Notebook: changes to a minibinder against an SMI1/KNR4 family protein

The target is an SMI1/KNR4 family protein from Bacillaceae; the sequence shown may be one domain of it.

Target sequence: MNIEFEYSFKPISIQDINAFENKYKCSLPQDYKQFLLVNNGGKTNKRRKFKTSDETKEGNIISSIMLFFPLIDNDGVDLEKKYQQYNLGKIIPKNFFPIGEDPRSNLICMSLDGSDKGSIYHCEMDYFDYLKEGCELEQQHIRLIATSFSKFLNSLYEPHS

Starting binder sequence: MSKELEKIFKKEDKRVKKNKIYKKLKKELKKINSKGEVEEYLTDDGDMVAYALIREVKGQEWASTLYVPLEEVNNKDVRKRVLKKARLFVKIVK

Co-folded model of the target and the binder:
Amino acid sequence: MNIEFEYSFKPISIQDINAFENKYKCSLPQDYKQFLLVNNGGKTNKRRKFKTSDETKEGNIISSIMLFFPLIDNDGVDLEKKYQQYNLGKIIPKNFFPIGEDPRSNLICMSLDGSDKGSIYHCEMDYFDYLKEGCELEQQHIRLIATSFSKFLNSLYEPHS
Amino acid sequence: MSKELEKIFKKEDKRVKKNKIYKKLKKELKKINSKGEVEEYLTDDGDMVAYALIREVKGQEWASTLYVPLEEVNNKDVRKRVLKKARLFVKIVK
Repeated sequence: MNIEFEYSFKPISIQDINAFENKYKCSLPQDYKQFLLVNNGGKTNKRRKFKTSDETKEGNIISSIMLFFPLIDNDGVDLEKKYQQYNLGKIIPKNFFPIGEDPRSNLICMSLDGSDKGSIYHCEMDYFDYLKEGCELEQQHIRLIATSFSKFLNSLYEPHS
Repeated sequence: MSKELEKIFKKEDKRVKKNKIYKKLKKELKKINSKGEVEEYLTDDGDMVAYALIREVKGQEWASTLYVPLEEVNNKDVRKRVLKKARLFVKIVK
């Protein structure tokens, strides 16, 4: 990985990851675990952009990664809290796990189960109707970024300055 | 907001603090998150204002960060979306 991090959260161990997986009965992809061991979330040196699979007449829909969530951080912005907020809250698909956010507070999610396990998605929350009971995020607002975490990281590019 | 996140953000910017649109937005966010706190920061890139909504429920701290690009503060739709996401946070974290 050739991306510099300006800031990463307090380092974690493989035991922290195992405890998380045991607590939530999940299996994180190996490439994501390696990332977390090197960078427990954080912010890249420059805000990196990524293209989604969705295309408009002006080209692919583009966003950027503002923050990678840390596995644990007792002050409320970690993977555990985001999972509880969005996945257990039944806002995003049951196999999706939030791993970061973009500059409009939309989610970058990873699939942890099913035929798309390991895939990375952009979940646009701008148009979510919080007033409707039982609403889930609609498919038109879920956009594939990459088929693995490593491919997601390798697809990140610097904005023109 | 996490103390670690405060290392990434500038805590204060006079242009933001004195701007009446940001003042009104912060006030509206405080009304939505009335049982918690709202902290206002400039991002380290200098292009966005971040609002950390902080809430303590059952001894655990919960936070969500909402971002507004500086060049889009006059856009009513951008502010409406930020307020909608704030309401979602409060609805989820109870």

The structures and binding outcomes below were all computed, the outcomes from predicted interface scores, and nothing has been measured in the laboratory.

The first round made one change to the starting design, K84E, on helix 4 of the binder. Predicted affinity was about the same, so the starting design remained the current lead. K84 had packed on the target's Y130, while E84 made no steady contact with the target. Nearby, the binder's K85 also lost a hydrogen bond to the target's N106. The swap reversed the charge at position 84, yet the prediction hardly moved, which suggests that the packing of K84 was not essential in this setting.

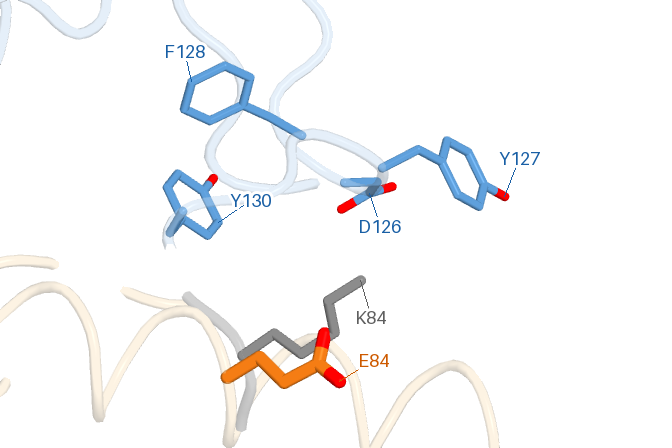
Close-up of K84E, with the old side chain gray, the new one orange and the target's D126, Y127, F128 and Y130 blue. Here and below, any dashes link polar atoms that lie close in one sampled model; the description keeps to bonds found in a majority of the models.

The next round joined D44R, in a binder loop, with K85M, on helix 4. Predicted affinity fell far below that of the current lead, and neither change was kept. D44 had made a salt bridge with the target's K43 while sitting close to the like-charged E6. K85 had made a salt bridge with D126, hydrogen bonds to N106 and to the backbone of R104, and packing on M125 and D126. The model gave no reliable placement for the double variant, so its new contacts cannot be read. Methionine has no charge to pair with D126, which probably hurt, but the round does not separate the two changes.

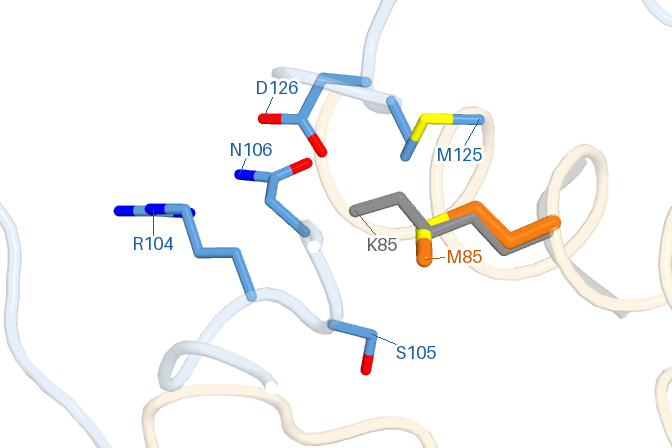
K85M laid onto the earlier design's pose, with the target's R104, S105, N106, M125 and D126.

Two helix 4 positions changed together in the following round, K84N + K91V. The pair was expected to be a much weaker binder than the current lead, which stayed in place. K84 had packed on the target's Y130, and K91 had hydrogen-bonded to the backbone of that same residue. Once again no trustworthy pose emerged. Valine's side chain cannot form a hydrogen bond, so that link was presumably lost. Since K84E alone had been tolerated, K91V may carry some of the blame, though N84 was not tested by itself.

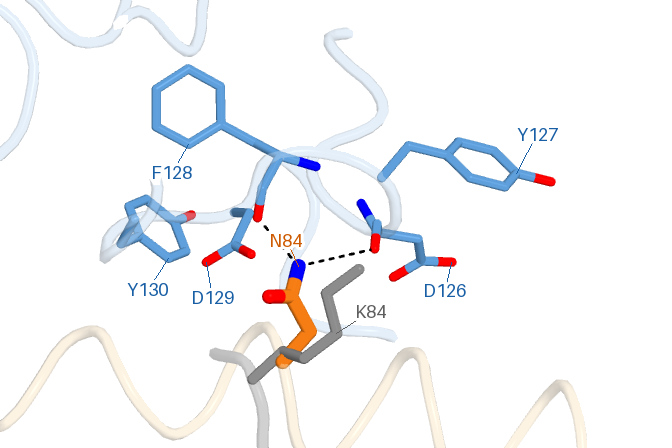
Close-up of K84N with the target's D126, Y127, F128, D129 and Y130.

W62F, on strand 3, was the only change in the round after that. Predicted affinity rose, and F62 was carried forward in a new current lead. W62 had packed on the target's K81, Q84 and Q85, and F62 packed on the same three. Elsewhere the binder lost a salt bridge from D45 to K43 and another from E72 to R104, so the contact list does not account for the gain. Phenylalanine is smaller than tryptophan but still aromatic, and it may simply sit more easily against these side chains.

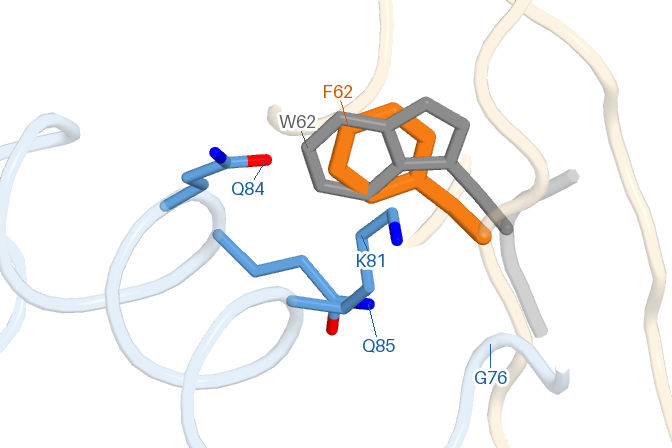
Close-up of W62F with the target's G76, K81, Q84 and Q85.

The next round put F9E, in a binder loop, together with F62W, which restored the original tryptophan. Predicted affinity was far lower, and the current lead kept F9 and F62. Neither F9 nor E9 made steady contact with the target, and W62 again packed on K81, Q84 and Q85. The binder's K7 lost its packing on Y7, and A63 its packing on G76. Undoing W62F alone would only have returned the starting design, so a drop this large suggests that E9 did harm as well. The contacts do not show how.

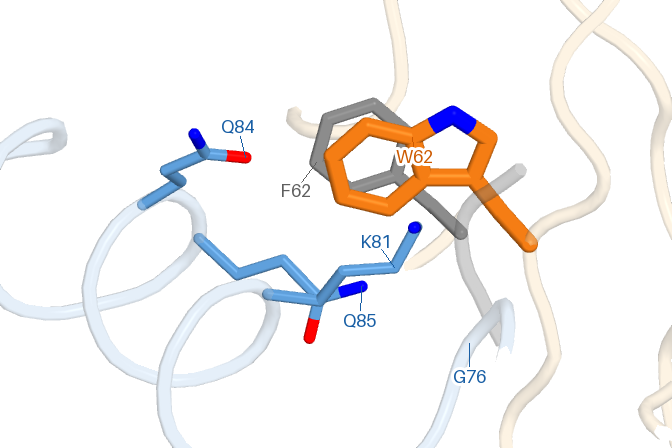
Close-up of F62W with the target's G76, K81, Q84 and Q85.

A63P followed, also on strand 3. This variant was expected to be a far weaker binder, and A63 stayed in the current lead. A63 had shared a backbone-to-backbone hydrogen bond with the target's G76, and its backbone had made another to K82. P63 packed on G76 and V77, but both hydrogen bonds were gone. Proline's ring leaves its backbone without the hydrogen that other residues can offer, which probably explains much of the fall. The binder's E4 also lost its hydrogen bond to Y7.

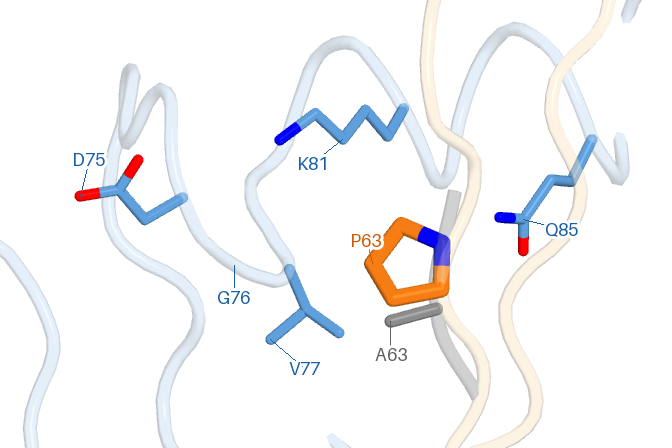
Close-up of A63P with the target's D75, G76, V77, K81 and Q85.

In the next round, I8F on helix 1 was combined with E61A on strand 3. Predicted affinity was lower, and the current lead did not change. I8 had packed on the target's Y7 and K43, whereas F8 made no steady contact. E61 had sat near D75, an acid beside an acid; A61 removed that repulsion and only grazed N74, D75, G76 and K81. The larger ring at position 8 seems to have found no place against the target, which may have outweighed any relief at 61, but the pair was not split.

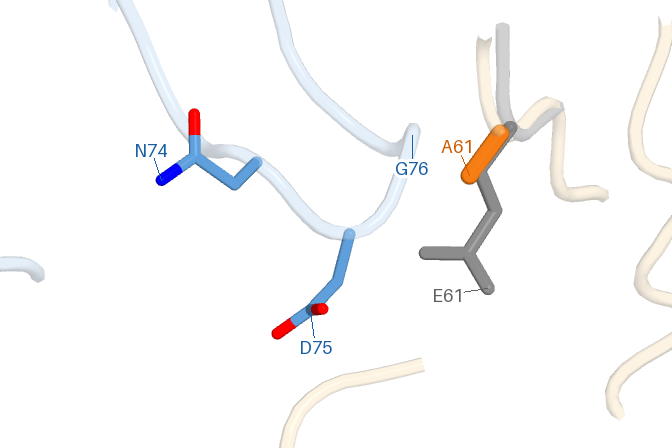
Close-up of E61A with the target's N74, D75 and G76.

K91L was then made alone on helix 4. Predicted affinity was essentially level with that of the current lead, so K91 was retained. K91 had packed on the target's Y130 and hydrogen-bonded to its backbone. L91 kept the packing and gave up the hydrogen bond. A greasy side chain of similar length could apparently make up for the lost polar contact. V91 is greasy too but shorter, and it had appeared only beside N84.

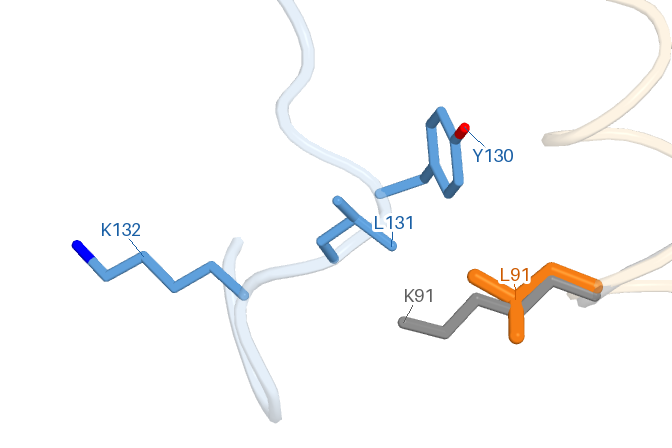
Close-up of K91L with the target's Y130, L131 and K132.

D47W, in a binder loop, and I92Y, on helix 4, came as a pair. Predicted affinity dropped by a large margin, and both changes were left out of the current lead. D47 had made a salt bridge with the target's R47, and I92 had packed on Q85, Y86 and I91. The model could not place this variant dependably, so what W47 and Y92 would touch is unknown. Tryptophan carries no charge with which to answer R47, a likely cost, though Y92 may have added its own.

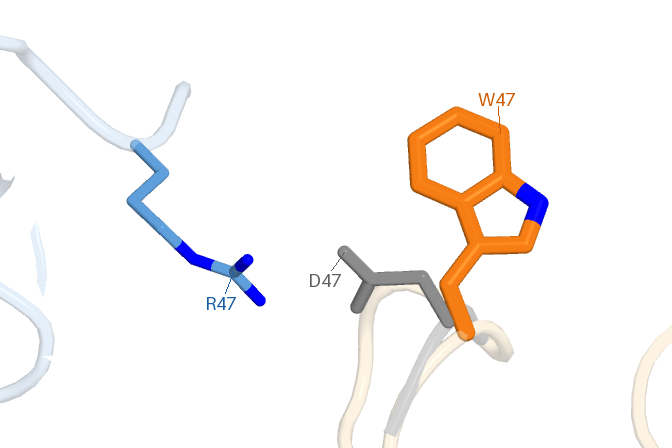
D47W laid onto the earlier design's pose, with the target's R47.

The following round brought together E4Y on helix 1 and F62I on strand 3. The double variant was expected to be a weaker binder than the current lead, which held. E4 had hydrogen-bonded to the target's Y7 and packed on F9 and D75, with the like-charged D73 close by. Y4 packed on F9, L67 and V77 but lost the bond to Y7. I62 kept packing on K81 and lost Q84 and Q85. Isoleucine lacks the flat aromatic ring of F62, which may explain the thinner contact there, but the shares of the two changes are unknown.

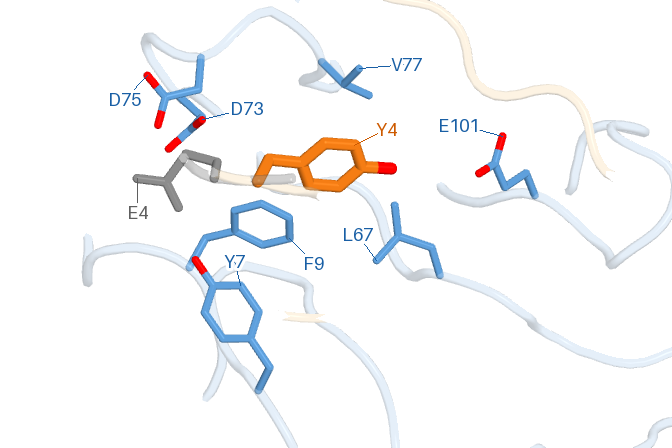
Close-up of E4Y with the target's Y7, F9, L67, D73, D75, V77 and E101.

K7R on helix 1 and S64N on strand 3 were paired next. Predicted affinity was about equal to the current lead's, and neither change was adopted. R7 kept both the positive charge and the packing on the target's Y7. S64 had only brushed K82, while N64 formed hydrogen bonds to K82, Q85 and Y86. Those new bonds brought no visible benefit, perhaps because polar groups must give up water to make them.

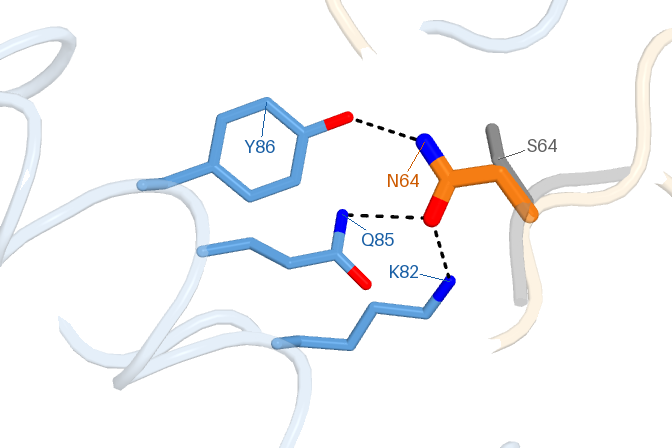
Close-up of S64N with the target's K82, Q85 and Y86.

Another pair, L66T on strand 3 and K85T on helix 4, came after it. Predicted affinity was far lower, and the current lead kept L66 and K85. L66 had made only slight contact with the target's S105. K85 still held its salt bridge with D126 and its hydrogen bonds to N106 and the backbone of R104. No pose good enough to interpret came out for the variant. Threonine is short and uncharged, so the link to D126 was probably broken, as with K85M. Both K85 changes, however, were made alongside another.

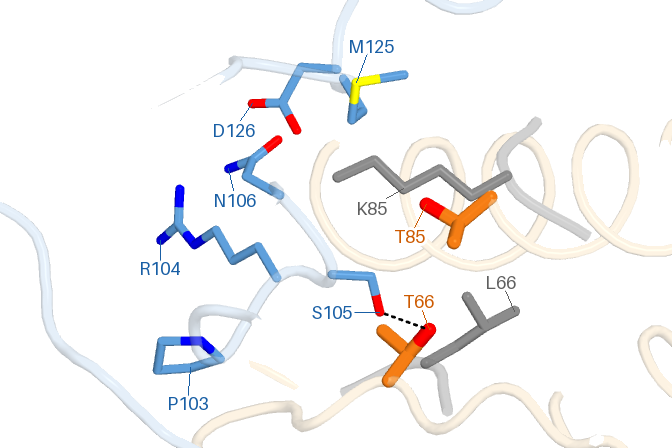
Close-up of K85T and L66T with the target's P103, R104, S105, N106, M125 and D126.

E61N and T65L, both on strand 3, made up the next round. Predicted affinity was higher, and both changes entered the current lead. E61 had been an acid close to the target's D75; N61 is neutral and lightly touched N74, D75, G76 and K81. L65 kept the backbone hydrogen bond to S105 that T65 had made. The binder's R87 gained a hydrogen bond to Y130. Removing the like charge beside D75 is a plausible source of the gain, but T65L may have contributed equally.

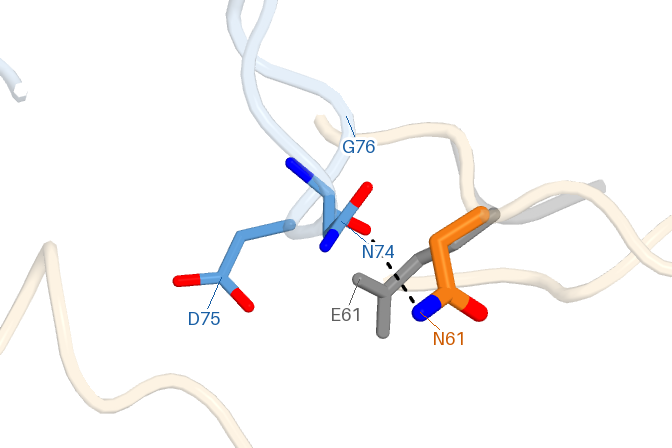
Close-up of E61N with the target's N74, D75 and G76.

L5K on helix 1 and I92V on helix 4 were tested together. The pair was expected to be a much weaker binder, and the current lead was unchanged. L5 had made only light contact with the target's V77, while K5 packed on F9 and formed a salt bridge with D73. V92 still packed on Q85 and I91 but lost Y86, and the binder's E4 lost its hydrogen bond to Y7. The new salt bridge evidently did not rescue the prediction. Valine's smaller size may explain the contact lost at 92, but not the size of the fall.

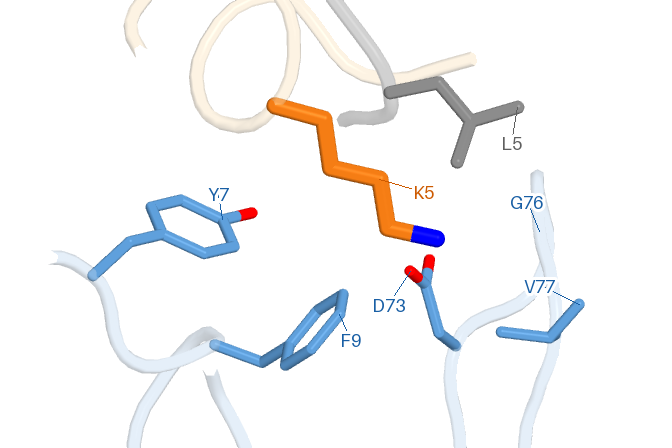
Close-up of L5K with the target's Y7, F9, D73, G76 and V77.

L5K appeared again, this time with F9Y in the neighboring loop. Predicted affinity was again far lower, and L5 and F9 remained in the current lead. Here K5 made no steady contact with the target, and neither did F9 before the change or Y9 after it. E4 lost its hydrogen bond to Y7, and I8 its packing on K43. Both rounds with K5 fell steeply, so a charged residue in place of this greasy one is a reasonable suspect, though it was never tried alone.

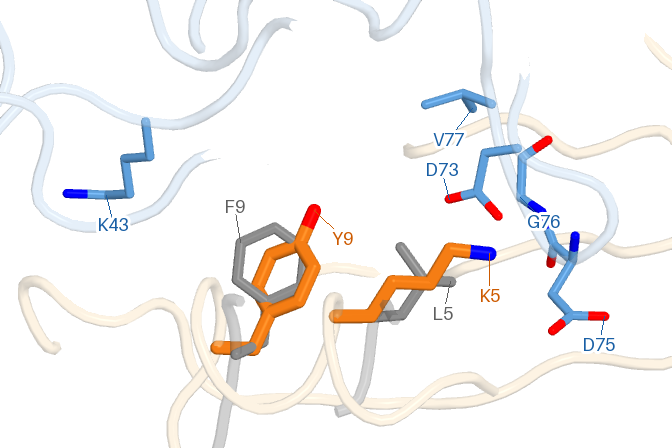
Close-up of L5K and F9Y with the target's K43, D73, D75, G76 and V77.

The round that followed coupled V16I on helix 2 with F62Y on strand 3. Predicted affinity fell a long way, and the current lead kept V16 and F62. V16 had made no steady contact with the target, while F62 had packed on K81 and Q85. The model offered no dependable arrangement for the variant. Tyrosine differs from phenylalanine by one polar hydroxyl, which may suit this packing spot poorly, but V16I cannot be ruled out as the cause.

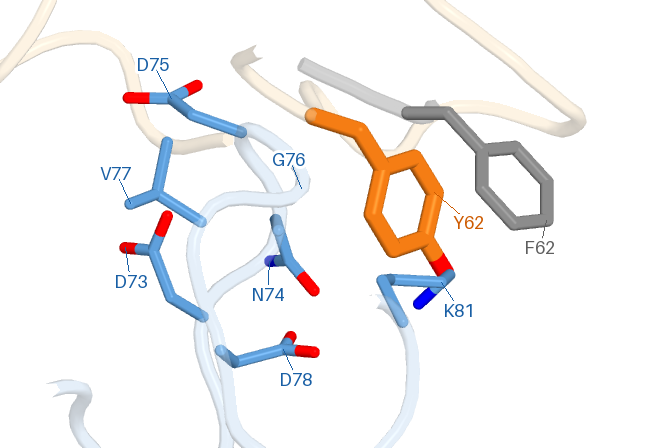
F62Y laid onto the earlier design's pose, with the target's D73, N74, D75, G76, V77, D78 and K81.

D44W, in a binder loop, and S64Q, on strand 3, were introduced together. Predicted affinity rose, and the current lead took on both. D44 had paired with the target's K43 but sat near the like-charged E6. W44 packed on both residues and hydrogen-bonded to E6. Q64 formed a hydrogen bond to Y86, where S64 had only brushed K82. Being neutral and broad, tryptophan can lie against both an acid and a base without repulsion, a likely advantage, though Q64 may share in the gain.

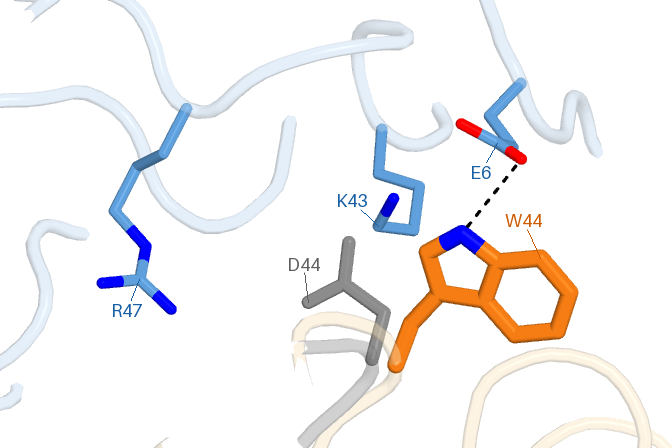
Close-up of D44W with the target's E6, K43 and R47.

L88F, on helix 4, was tested by itself. Predicted affinity was far lower, and L88 stayed. L88 had packed on the target's F128 and Y130; F88 made no steady contact at all. The binder also lost E4's hydrogen bond to Y7, I8's packing on Y7 and R81's packing on D126. Phenylalanine's bulkier, rigid ring probably did not fit where leucine had.

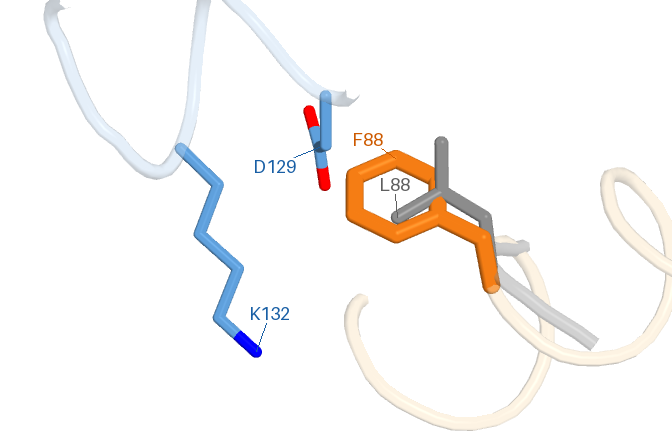
Close-up of L88F, the old binder laid onto the new pose, with the target's D129 and K132.

The best design overall was therefore the one carrying W62F + E61N + T65L + D44W + S64Q, with a predicted affinity far higher than that of the starting design.

Final binder sequence: MSKELEKIFKKEDKRVKKNKIYKKLKKELKKINSKGEVEEYLTWDGDMVAYALIREVKGQNFAQLLYVPLEEVNNKDVRKRVLKKARLFVKIVK

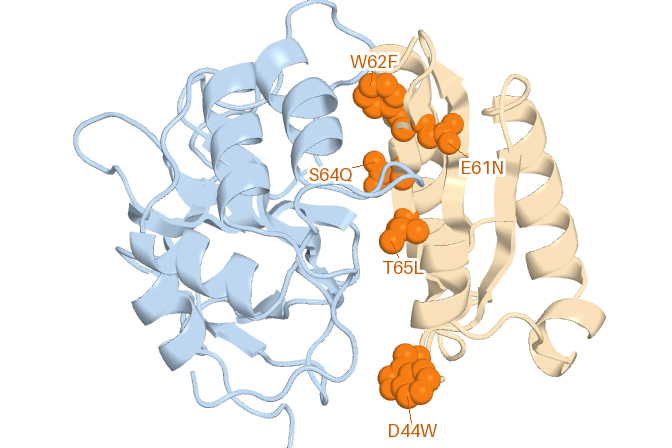
The whole final complex, target pale blue and binder pale orange, with the side chains that differ from the start as orange spheres.

Taken together, the predictions favor a binder that meets this target along strand 3 and helix 4, with support from helix 1 and the loop around 44 to 47. On strand 3, position 62 wants phenylalanine against the target's K81, Q84 and Q85: tryptophan was predicted to be weaker, and isoleucine and tyrosine did poorly in paired rounds. Position 63 wants a small residue whose backbone is free to bond with G76 and K82, so proline should be avoided. Neutral N61 beside D75, with L65, was favored as a pair.

On helix 4, L88 should stay leucine to pack on F128 and Y130. K85 is best left as lysine, facing D126; both replacements came with steep predicted losses, though never alone. Positions 84 and 91 look more forgiving, since E84 and L91 each changed little, but N84 and V91 together did badly. I92 is safest unchanged, given two poor paired rounds.

In the loop, W44 is favored against E6 and K43, with Q64 sharing the credit, and an acid at 47 suits R47. On helix 1, the predictions favor keeping L5 and I8, with E4 held for its bond to Y7, though each was changed only in company. More broadly, it seems wise to avoid placing further acids near the target's E6, D73 and D75, and not to count on an added salt bridge or hydrogen bond to improve the prediction by itself.